# Sequential mutation of a minibinder against acyl-CoA thioesterase FadM

The target is the acyl-CoA thioesterase FadM from Pseudomonadota.

Target sequence: MQLKNVDYDAPFVHQRTIRFGETDAASIVYTVRFFDYALDAIDAWYAEVLTVSLYSLNTEHGLSCPFVHAGIDFQSALRPGEQLNVTVLVQALGRSSLTFRILGAQADGTPSFSGTFTVVFVDGAAMRSIPIPEPLAERIREYQARCPAGDAPGSVRGALAGSVAP

Starting binder sequence: MIIRTEDEQILLFLLPDMRDPETGEPINVLEVDVYRREGNGWRLRASYDIVLDLDGRVLRVERFPVQ

Structure prediction before any mutation:
Amino acid sequence: MQLKNVDYDAPFVHQRTIRFGETDAASIVYTVRFFDYALDAIDAWYAEVLTVSLYSLNTEHGLSCPFVHAGIDFQSALRPGEQLNVTVLVQALGRSSLTFRILGAQADGTPSFSGTFTVVFVDGAAMRSIPIPEPLAERIREYQARCPAGDAPGSVRGALAGSVAP
Amino acid sequence: MIIRTEDEQILLFLLPDMRDPETGEPINVLEVDVYRREGNGWRLRASYDIVLDLDGRVLRVERFPVQ
């Protein structure tokens, strides 16, 4: 497995505009759509940072990357026409697992959602989890080293600590 | 499942429908990864695979040391 030599953004941010078709009759985004936003950002991150796709990992290398955890905390509603920035951070790199921290915010910085997503690298022929292939693991470590510590204790950006001070 | 304190993180998840490389039999694997905080990230300290039969009986524990 050989990755392309690319100059990627760190942290990677996936930008999108909220469409009317993603909202309910009250013009706010359906809850399940937030998972799509996170997964789309992760897919884009694979392409831009790792220079692979989940499809090519499977078809060319026999690897699958099932999620073993996917969780989102909702912080504010999204409406049609709003700009959403989805930041992809690597929270932890395990032997066979990769845990993402996903931060969604509007263009003005208003927190929209945060999430934790964990995938495991599985060899489809052996039907076992395997060590993340070293070219991928090396690139992931490089990416993580270039990112700020978004989720260190006490450093969660005001999204969870957005209480109104009297 | 992620269990986190200020300086320790444990990641625990079930991998169903795996195969035992020793017997070829169907197994489930419970993976346990232990991390310590290191600067702005988490350093893996240990990884365990708890190999289960389909009835939930522990067949063996595989430990993968890390540096």

All structures and effects on binding described here are computational predictions, not measurements.

## Trial 1: R4W/G41R

The starting design serves as the first parent sequence. Its Arg4 grazes target Gln91 and Asp151, and its Gly41 makes no stable contact. When modeled, R4W/G41R appears to impair binding and is discarded. The variant cannot be placed reliably on the target, so contacts do not explain the loss.

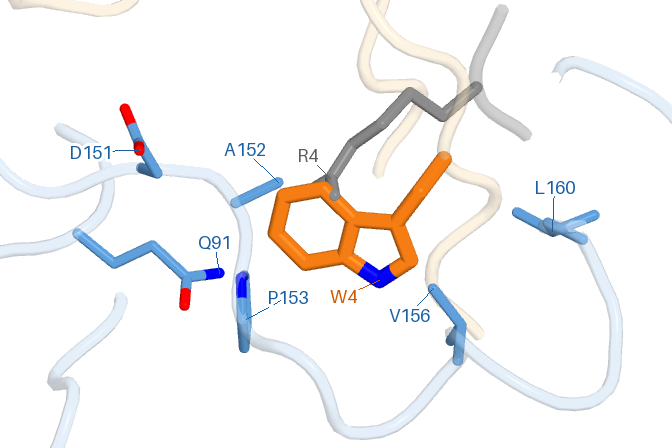
R4W near target Gln91, Asp151 and Val156, with the old side chain gray, the new one orange and target residues blue. Throughout, dashed lines are the polar contacts of just the one model drawn; a bond that most other predictions lack is treated as absent in the text.

## Trial 2: P21Q/Y35K

Binder Pro21, in a loop, brushes target Arg128. Binder Tyr35, on strand 4, lies against target Ala92, Leu93 and Gly94 and hydrogen-bonds to the Gly94 backbone. With P21Q/Y35K included, the binder is predicted to outbind the parent sequence, and both mutations are kept.

Gln21 hydrogen-bonds to the backbone of target Ala126 and rests against Arg128, while binder Lys35 bonds to the backbone of target Leu93. Binder Ile2 and Leu11 gain packing, although Phe13, Met18 and Asp33 lose some contacts. The new bonds may anchor the binder better, but neither mutation is tested alone.

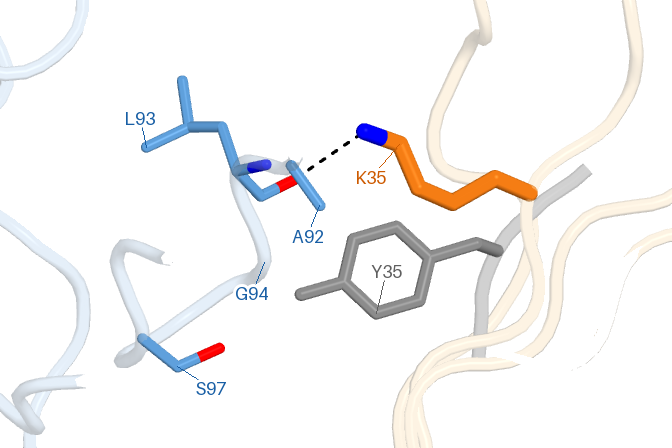
Y35K beside target Ala92, Leu93, Gly94 and Ser97.

## Trial 3: D49Y/F64D

Binder Asp49, on strand 5, forms salt bridges with target Arg95 and Arg128, and binder Phe64, on strand 6, leans on Arg95. The predicted effect of D49Y/F64D is unfavorable, and the parent sequence stands.

Tyr49 hydrogen-bonds to target Arg95 and Ser96, and binder Asp64 pairs with Arg95, while binder Ile2 and Gln21 lose contacts. The relocated carboxylate probably cannot replace one that reaches both arginines.

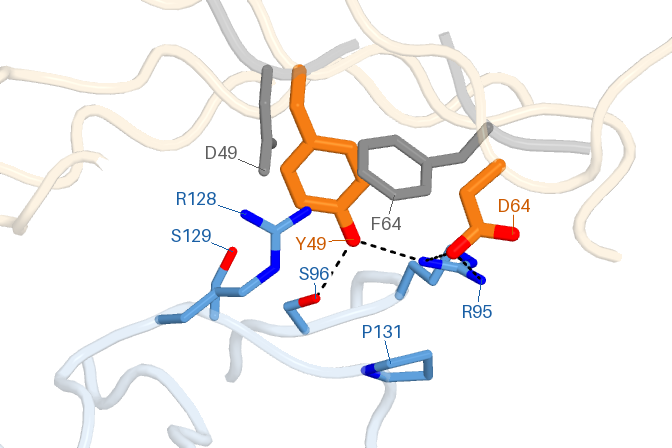
D49Y/F64D with target Arg95, Ser96 and Arg128.

## Trial 4: F13N/L14V/E31Q

On binder strand 2, Phe13 contacts target Val68, Ser97 and Thr118, and Leu14 skims Val68. Binder Glu31 pairs with target Arg95 and hydrogen-bonds to Ser96 and Ser129. Modeling of F13N/L14V/E31Q indicates impaired binding, and the set is dropped.

Asn13 hydrogen-bonds to target Ser97 but leaves Thr118, and binder Val14 remains peripheral. Gln31 still bonds to its serine partners but lacks the salt bridge, a plausible contributor to the decline.

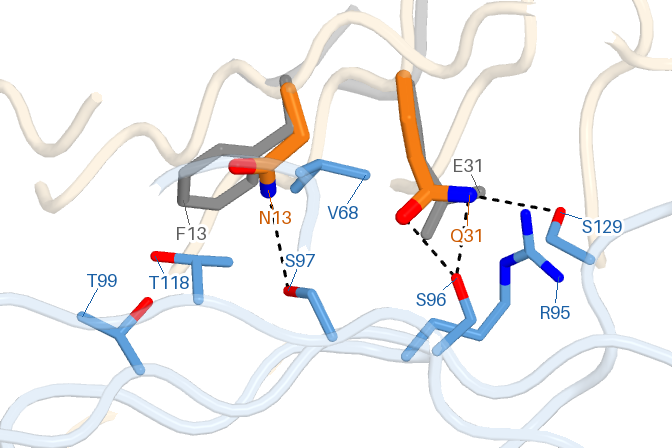
E31Q and F13N with target Val68, Arg95, Ser96, Ser97 and Ser129.

## Trial 5: M18F/S47P/E62D

Binder Met18 sits against target Val122 and Arg128, binder Ser47 hydrogen-bonds to target Arg95, and binder Glu62 pairs with Arg128. The prediction for M18F/S47P/E62D gives its effect on binding as strongly unfavorable, and it is discarded.

No dependable binding mode emerges. Proline removes a hydroxyl and may distort strand 5, while the bulkier phenylalanine and shorter aspartate may fit poorly around target Arg128.

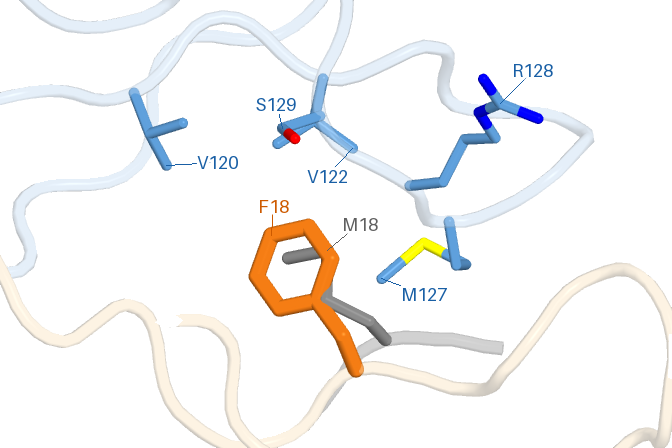
M18F among target Val120, Val122, Met127 and Arg128.

## Trial 6: E31Q/D33Y

On binder strand 4, Glu31 engages target Arg95, Ser96 and Ser129. Its neighbor Asp33 touches target Gly94 and hydrogen-bonds to the Arg95 backbone. Against the parent sequence, E31Q/D33Y is predicted to lose heavily on binding and is not kept.

The variant's position is uncertain. E31Q also occurs in the milder loss of trial 4, suggesting that tyrosine adds a penalty by crowding the target loop or removing more negative charge.

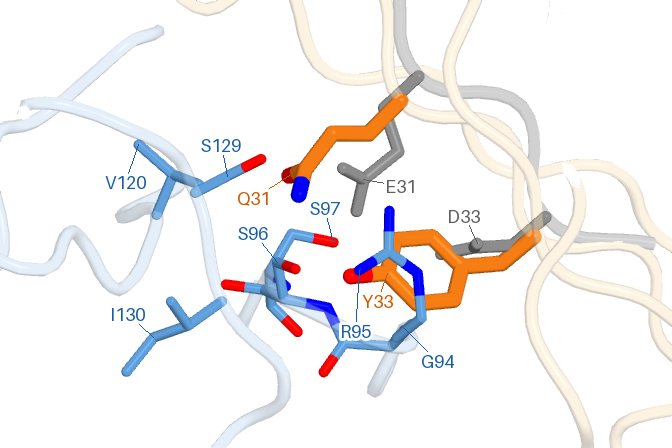
D33Y and E31Q, laid onto the earlier design's pose, with target Gly94, Arg95, Ser96 and Ser129.

## Trial 7: M18P/D33Y/D49T

Binder Met18 contacts target Val122 and Arg128, binder Asp33 meets target Gly94 and Arg95, and binder Asp49 bridges both arginines. When modeled, M18P/D33Y/D49T appears to impair binding severely, leaving the parent sequence unchanged.

No reliable complex is obtained. Removing two carboxylates near the arginines and placing proline in strand 3 could each contribute.

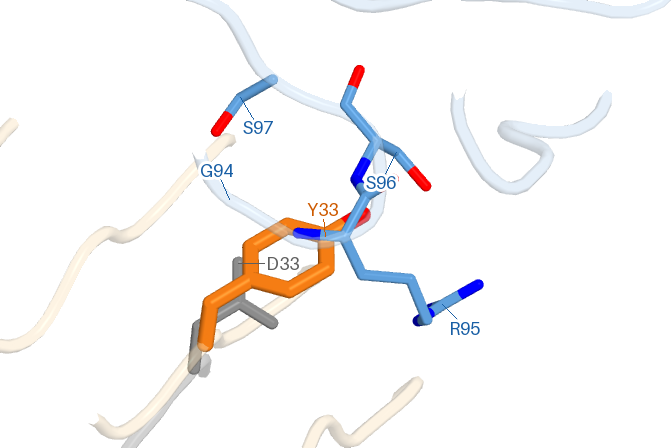
D33Y, superimposed on the earlier design's pose, with target Gly94, Arg95, Ser96 and Ser97.

## Trial 8: Q9E/F13H

On binder strand 2, Gln9 has no consistent partner, and Phe13 lies against target Val68, Ser97 and Thr118. With Q9E/F13H included, the binder is expected to outbind the parent sequence, and the pair is carried forward.

Glu9 lightly touches target Gln91 and Ala92, and binder His13 retains only the Thr118 contact. Binder Ile2 adds packing against Ala92, and binder Arg4 bonds to the Gln91 backbone. The benefit may be indirect, through better seating of strand 1, since the mutated residues' own contacts explain little.

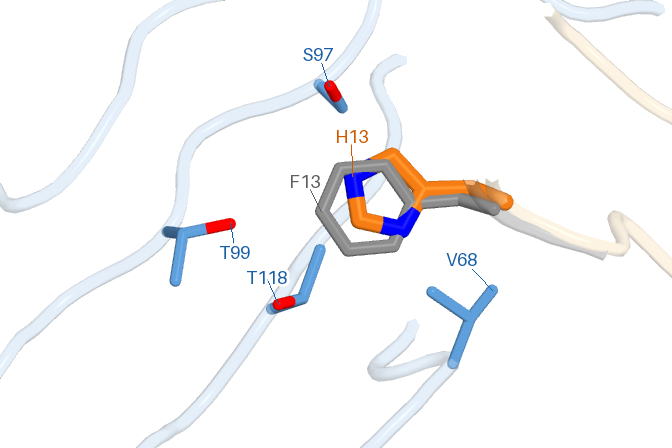
F13H with target Val68, Ser97, Thr99 and Thr118.

## Trial 9: Q21H/F64M/Q67W

Binder Gln21 bonds to the backbone of target Ala126 and contacts Arg128. Binder Phe64 rests on target Arg95, and the binder's terminal Gln67 grazes target Glu134. The computed effect of Q21H/F64M/Q67W is strongly unfavorable, and the set is dropped.

His21 keeps the backbone bond but packs against Ala126 instead of Arg128. Met64 still meets Arg95, and Trp67 finds no stable partner. Binder Val29 also leaves Arg128, and binder Glu31 loses its bond to the target Ser96 backbone. Poorer enclosure of Arg128 may matter, though these modest shifts hardly explain so large a loss.

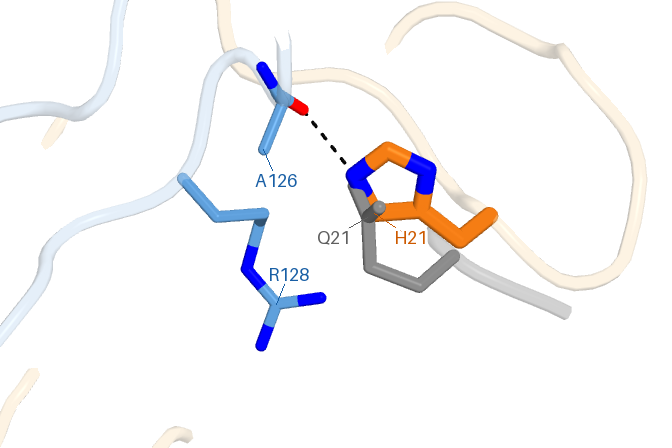
Q21H beside target Ala126 and Arg128.

## Trial 10: R60I/E62Y

On binder strand 6, Arg60 lies near the like-charged target Arg128, with which binder Glu62 forms a salt bridge. Modeling of R60I/E62Y indicates greatly impaired binding, and neither mutation is kept.

The variant has no well-defined placement. Losing the salt bridge probably outweighs any relief of repulsion.

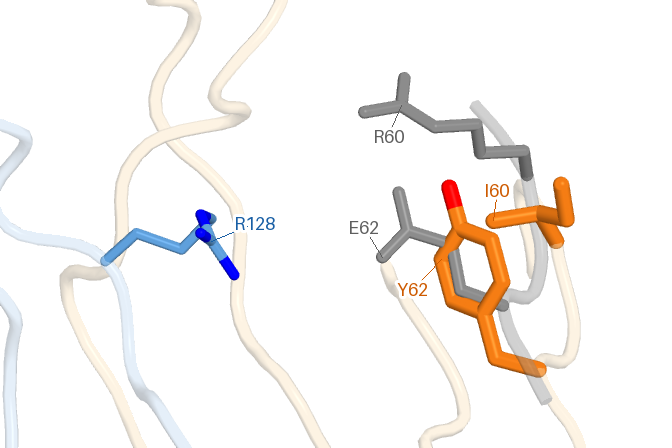
E62Y and R60I with target Arg128.

## Trial 11: I2L/I27K/R60Q

Binder Ile2 packs against target Gln91, Ala92 and Thr99. Binder Ile27 brushes target Arg128, and binder Arg60 lies near that same arginine. The prediction for I2L/I27K/R60Q gives a strongly unfavorable effect on binding, so the parent sequence stands.

The complex is too uncertain to interpret directly. Leucine may fit the target strands less well than β-branched isoleucine, and Lys27 may introduce repulsion with Arg128.

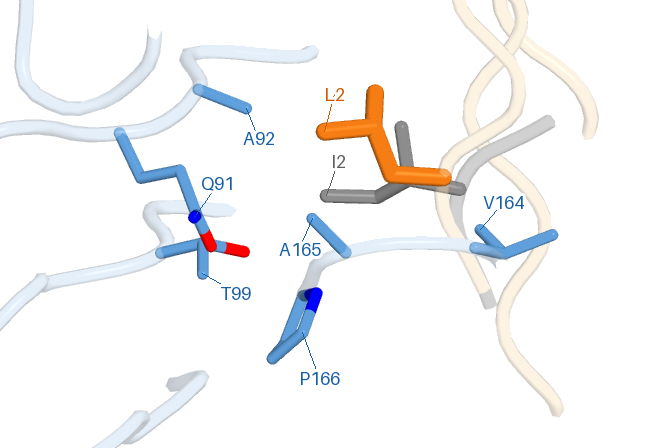
I2L with target Gln91, Ala92, Thr99 and Ala165.

## Trial 12: L44Y/E62K/F64L

Target Arg95 is touched lightly by binder Leu44 and more fully by binder Phe64, while binder Glu62 pairs with target Arg128. Against the parent sequence, L44Y/E62K/F64L is predicted to lose by a wide margin and is discarded.

No trustworthy arrangement is found. Charge reversal opposite Arg128 is a likely cause, consistent with the losses in trials 5 and 10, although Glu62 never changes alone.

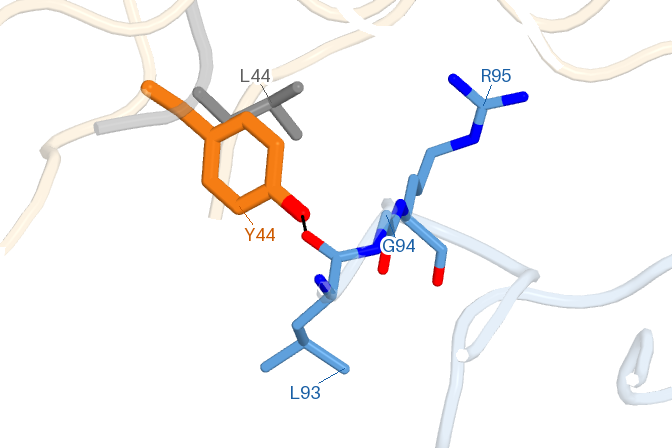
L44Y near target Leu93, Gly94 and Arg95.

## Trial 13: R4W/N40D/G41R

Binder Arg4 hydrogen-bonds to the backbone of target Gln91, while binder Asn40, in a loop, and Gly41 have no stable partners. When modeled, R4W/N40D/G41R appears to enhance binding, and the variant becomes the parent sequence.

Trp4 packs against target Gln91, Ala159, Ser163, Val164 and Ala165, and its backbone bonds to those of target Gly162 and Ser163. Binder Asp40 forms a salt bridge with target Arg157. Binder Arg41 only grazes target Val156, but binder Arg37 and Trp42 now lie against it.

The gain probably comes from engaging the target's C-terminal segment. Because R4W/G41R is unfavorable in trial 1, any benefit from that pair seems to depend on Asp40, the mutations adopted in between, or both.

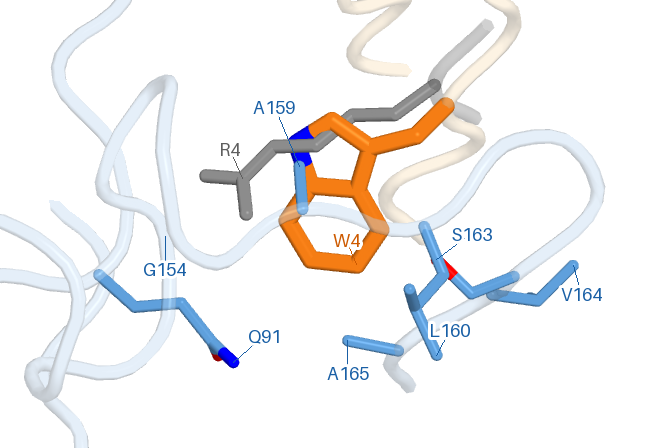
R4W with target Gln91, Ala159, Ser163, Val164 and Ala165.

## Trial 14: I2E/Q21P/F64W

Binder Ile2 contacts target Gln91, Ala92, Thr99 and Ala165, sharing a backbone hydrogen bond with the last. Binder Gln21 engages target Ala126 and Arg128, and binder Phe64 rests on target Arg95. With I2E/Q21P/F64W included, the binder is expected to fall far short of the parent sequence, which is retained.

Glu2 has no stable contact, Pro21 loses the Ala126 bond, and binder Trp4 loses its backbone pairing. Trp64 reaches target Pro131 as well as Arg95. A charge at the packed position 2 plausibly loosens strand 1 from the target.

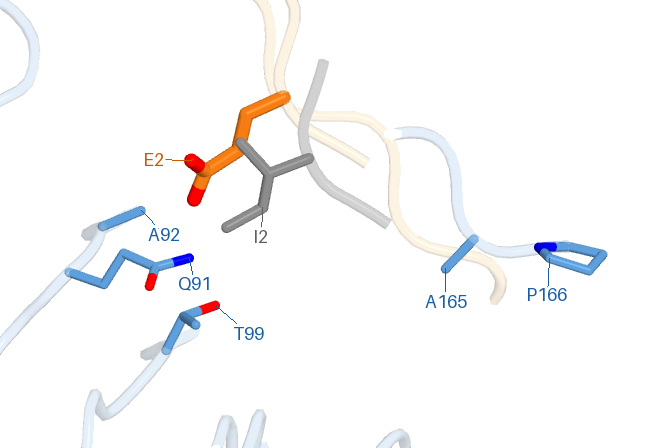
I2E with target Gln91, Ala92, Thr99 and Ala165.

## Trial 15: W4E/E6L

Binder Trp4 lies against target Gln91 and the C-terminal segment, and binder Glu6, in a loop, skims target Ala161. The predicted effect of W4E/E6L is unfavorable, and the pair is dropped.

Glu4 forms a salt bridge with target Arg157, binder Leu6 has no lasting contact, and binder Arg37 and Trp42 separate from target Val156. The new ion pair apparently cannot replace the broad packing of the indole ring.

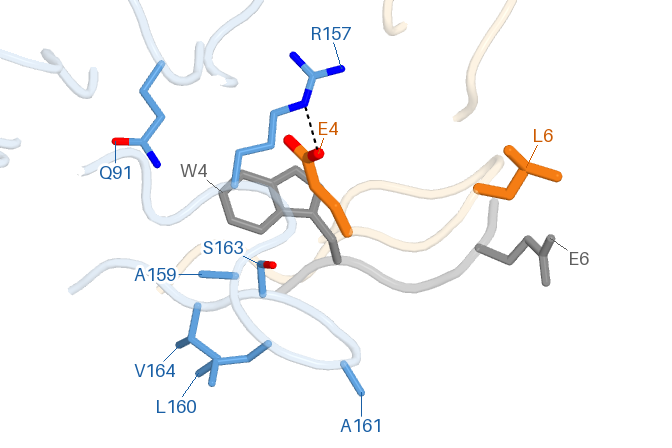
W4E/E6L with target Gln91, Arg157, Ala161 and Val164.

## Trial 16: V29N/L44N

Binder Val29, on strand 4, contacts target Arg128, and binder Leu44, on strand 5, brushes target Arg95. Modeling of V29N/L44N indicates severely impaired binding, and the parent sequence is kept.

The variant cannot be positioned reliably. Asparagine is polar and a poorer strand former than either original residue, so it may weaken both the binder's sheet and the packing against Arg128.

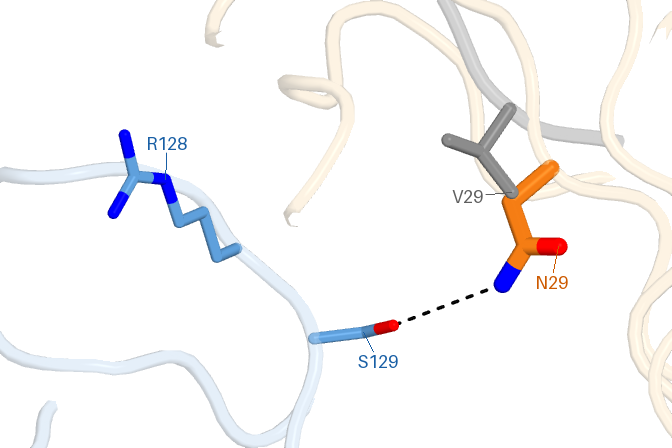
V29N beside target Arg128 and Ser129.

## Trial 17: M1Q/D49Y

Binder Met1 lies against target Val164, and binder Asp49 bridges target Arg95 and Arg128. The prediction for M1Q/D49Y gives its effect on binding as strongly unfavorable, and it is discarded.

The binding mode is unresolved. As in trial 3, D49Y removes the bridging charge. The larger loss here may reflect reduced packing at position 1 or the absence of a compensating Asp64.

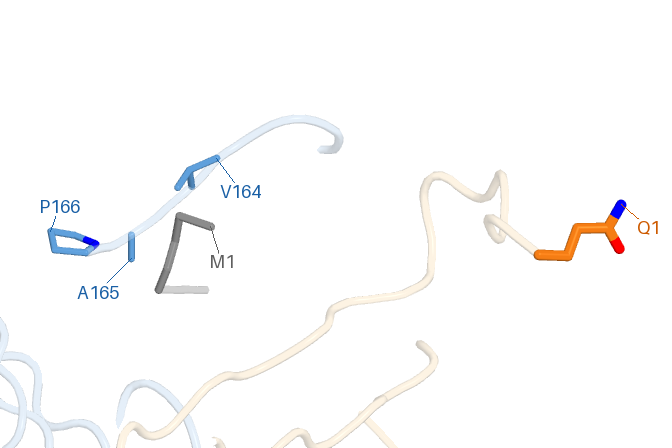
M1Q, laid onto the earlier design's pose, with target Val164, Ala165 and Pro166.

## Final design and target preferences

The best design comes from trial 13 and carries R4W/Q9E/F13H/P21Q/Y35K/N40D/G41R. It is predicted to bind far better than the starting design, with a confidently modeled interface.

Final binder sequence: MIIWTEDEEILLHLLPDMRDQETGEPINVLEVDVKRREGDRWRLRASYDIVLDLDGRVLRVERFPVQ

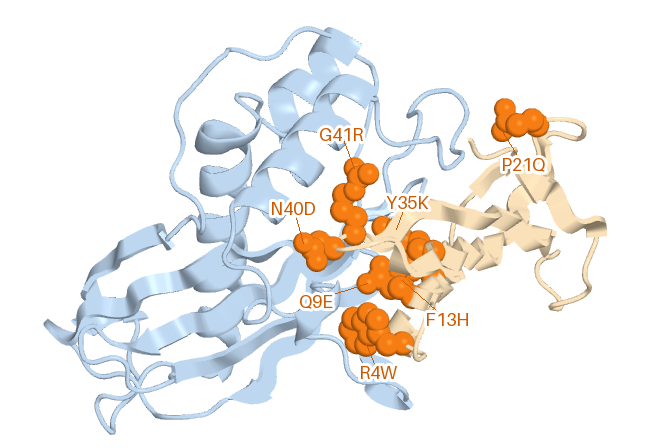
The final complex, with the target pale blue, the binder pale orange and side chains that differ from the start as orange spheres.

The predictions favor carboxylates at binder positions 31, 49 and 62, facing target Arg95 and Arg128, with binder Met18, Val29 and Phe64 packed around those arginines. They also favor polar side chains that reach the target backbone, as binder Gln21, Asp33 and Lys35 do. Toward target Gln91 and the C-terminal segment, the preferred binder combines hydrophobic Ile2 and a large aromatic Trp4 with Asp40 opposite target Arg157.

The predictions disfavor removing or reversing the acidic charges, a bulky ring at binder position 33, glutamate at positions 2 or 4, and proline or asparagine substitutions within the contacting strands. Since every trial combines mutations, these preferences for individual positions remain inferences.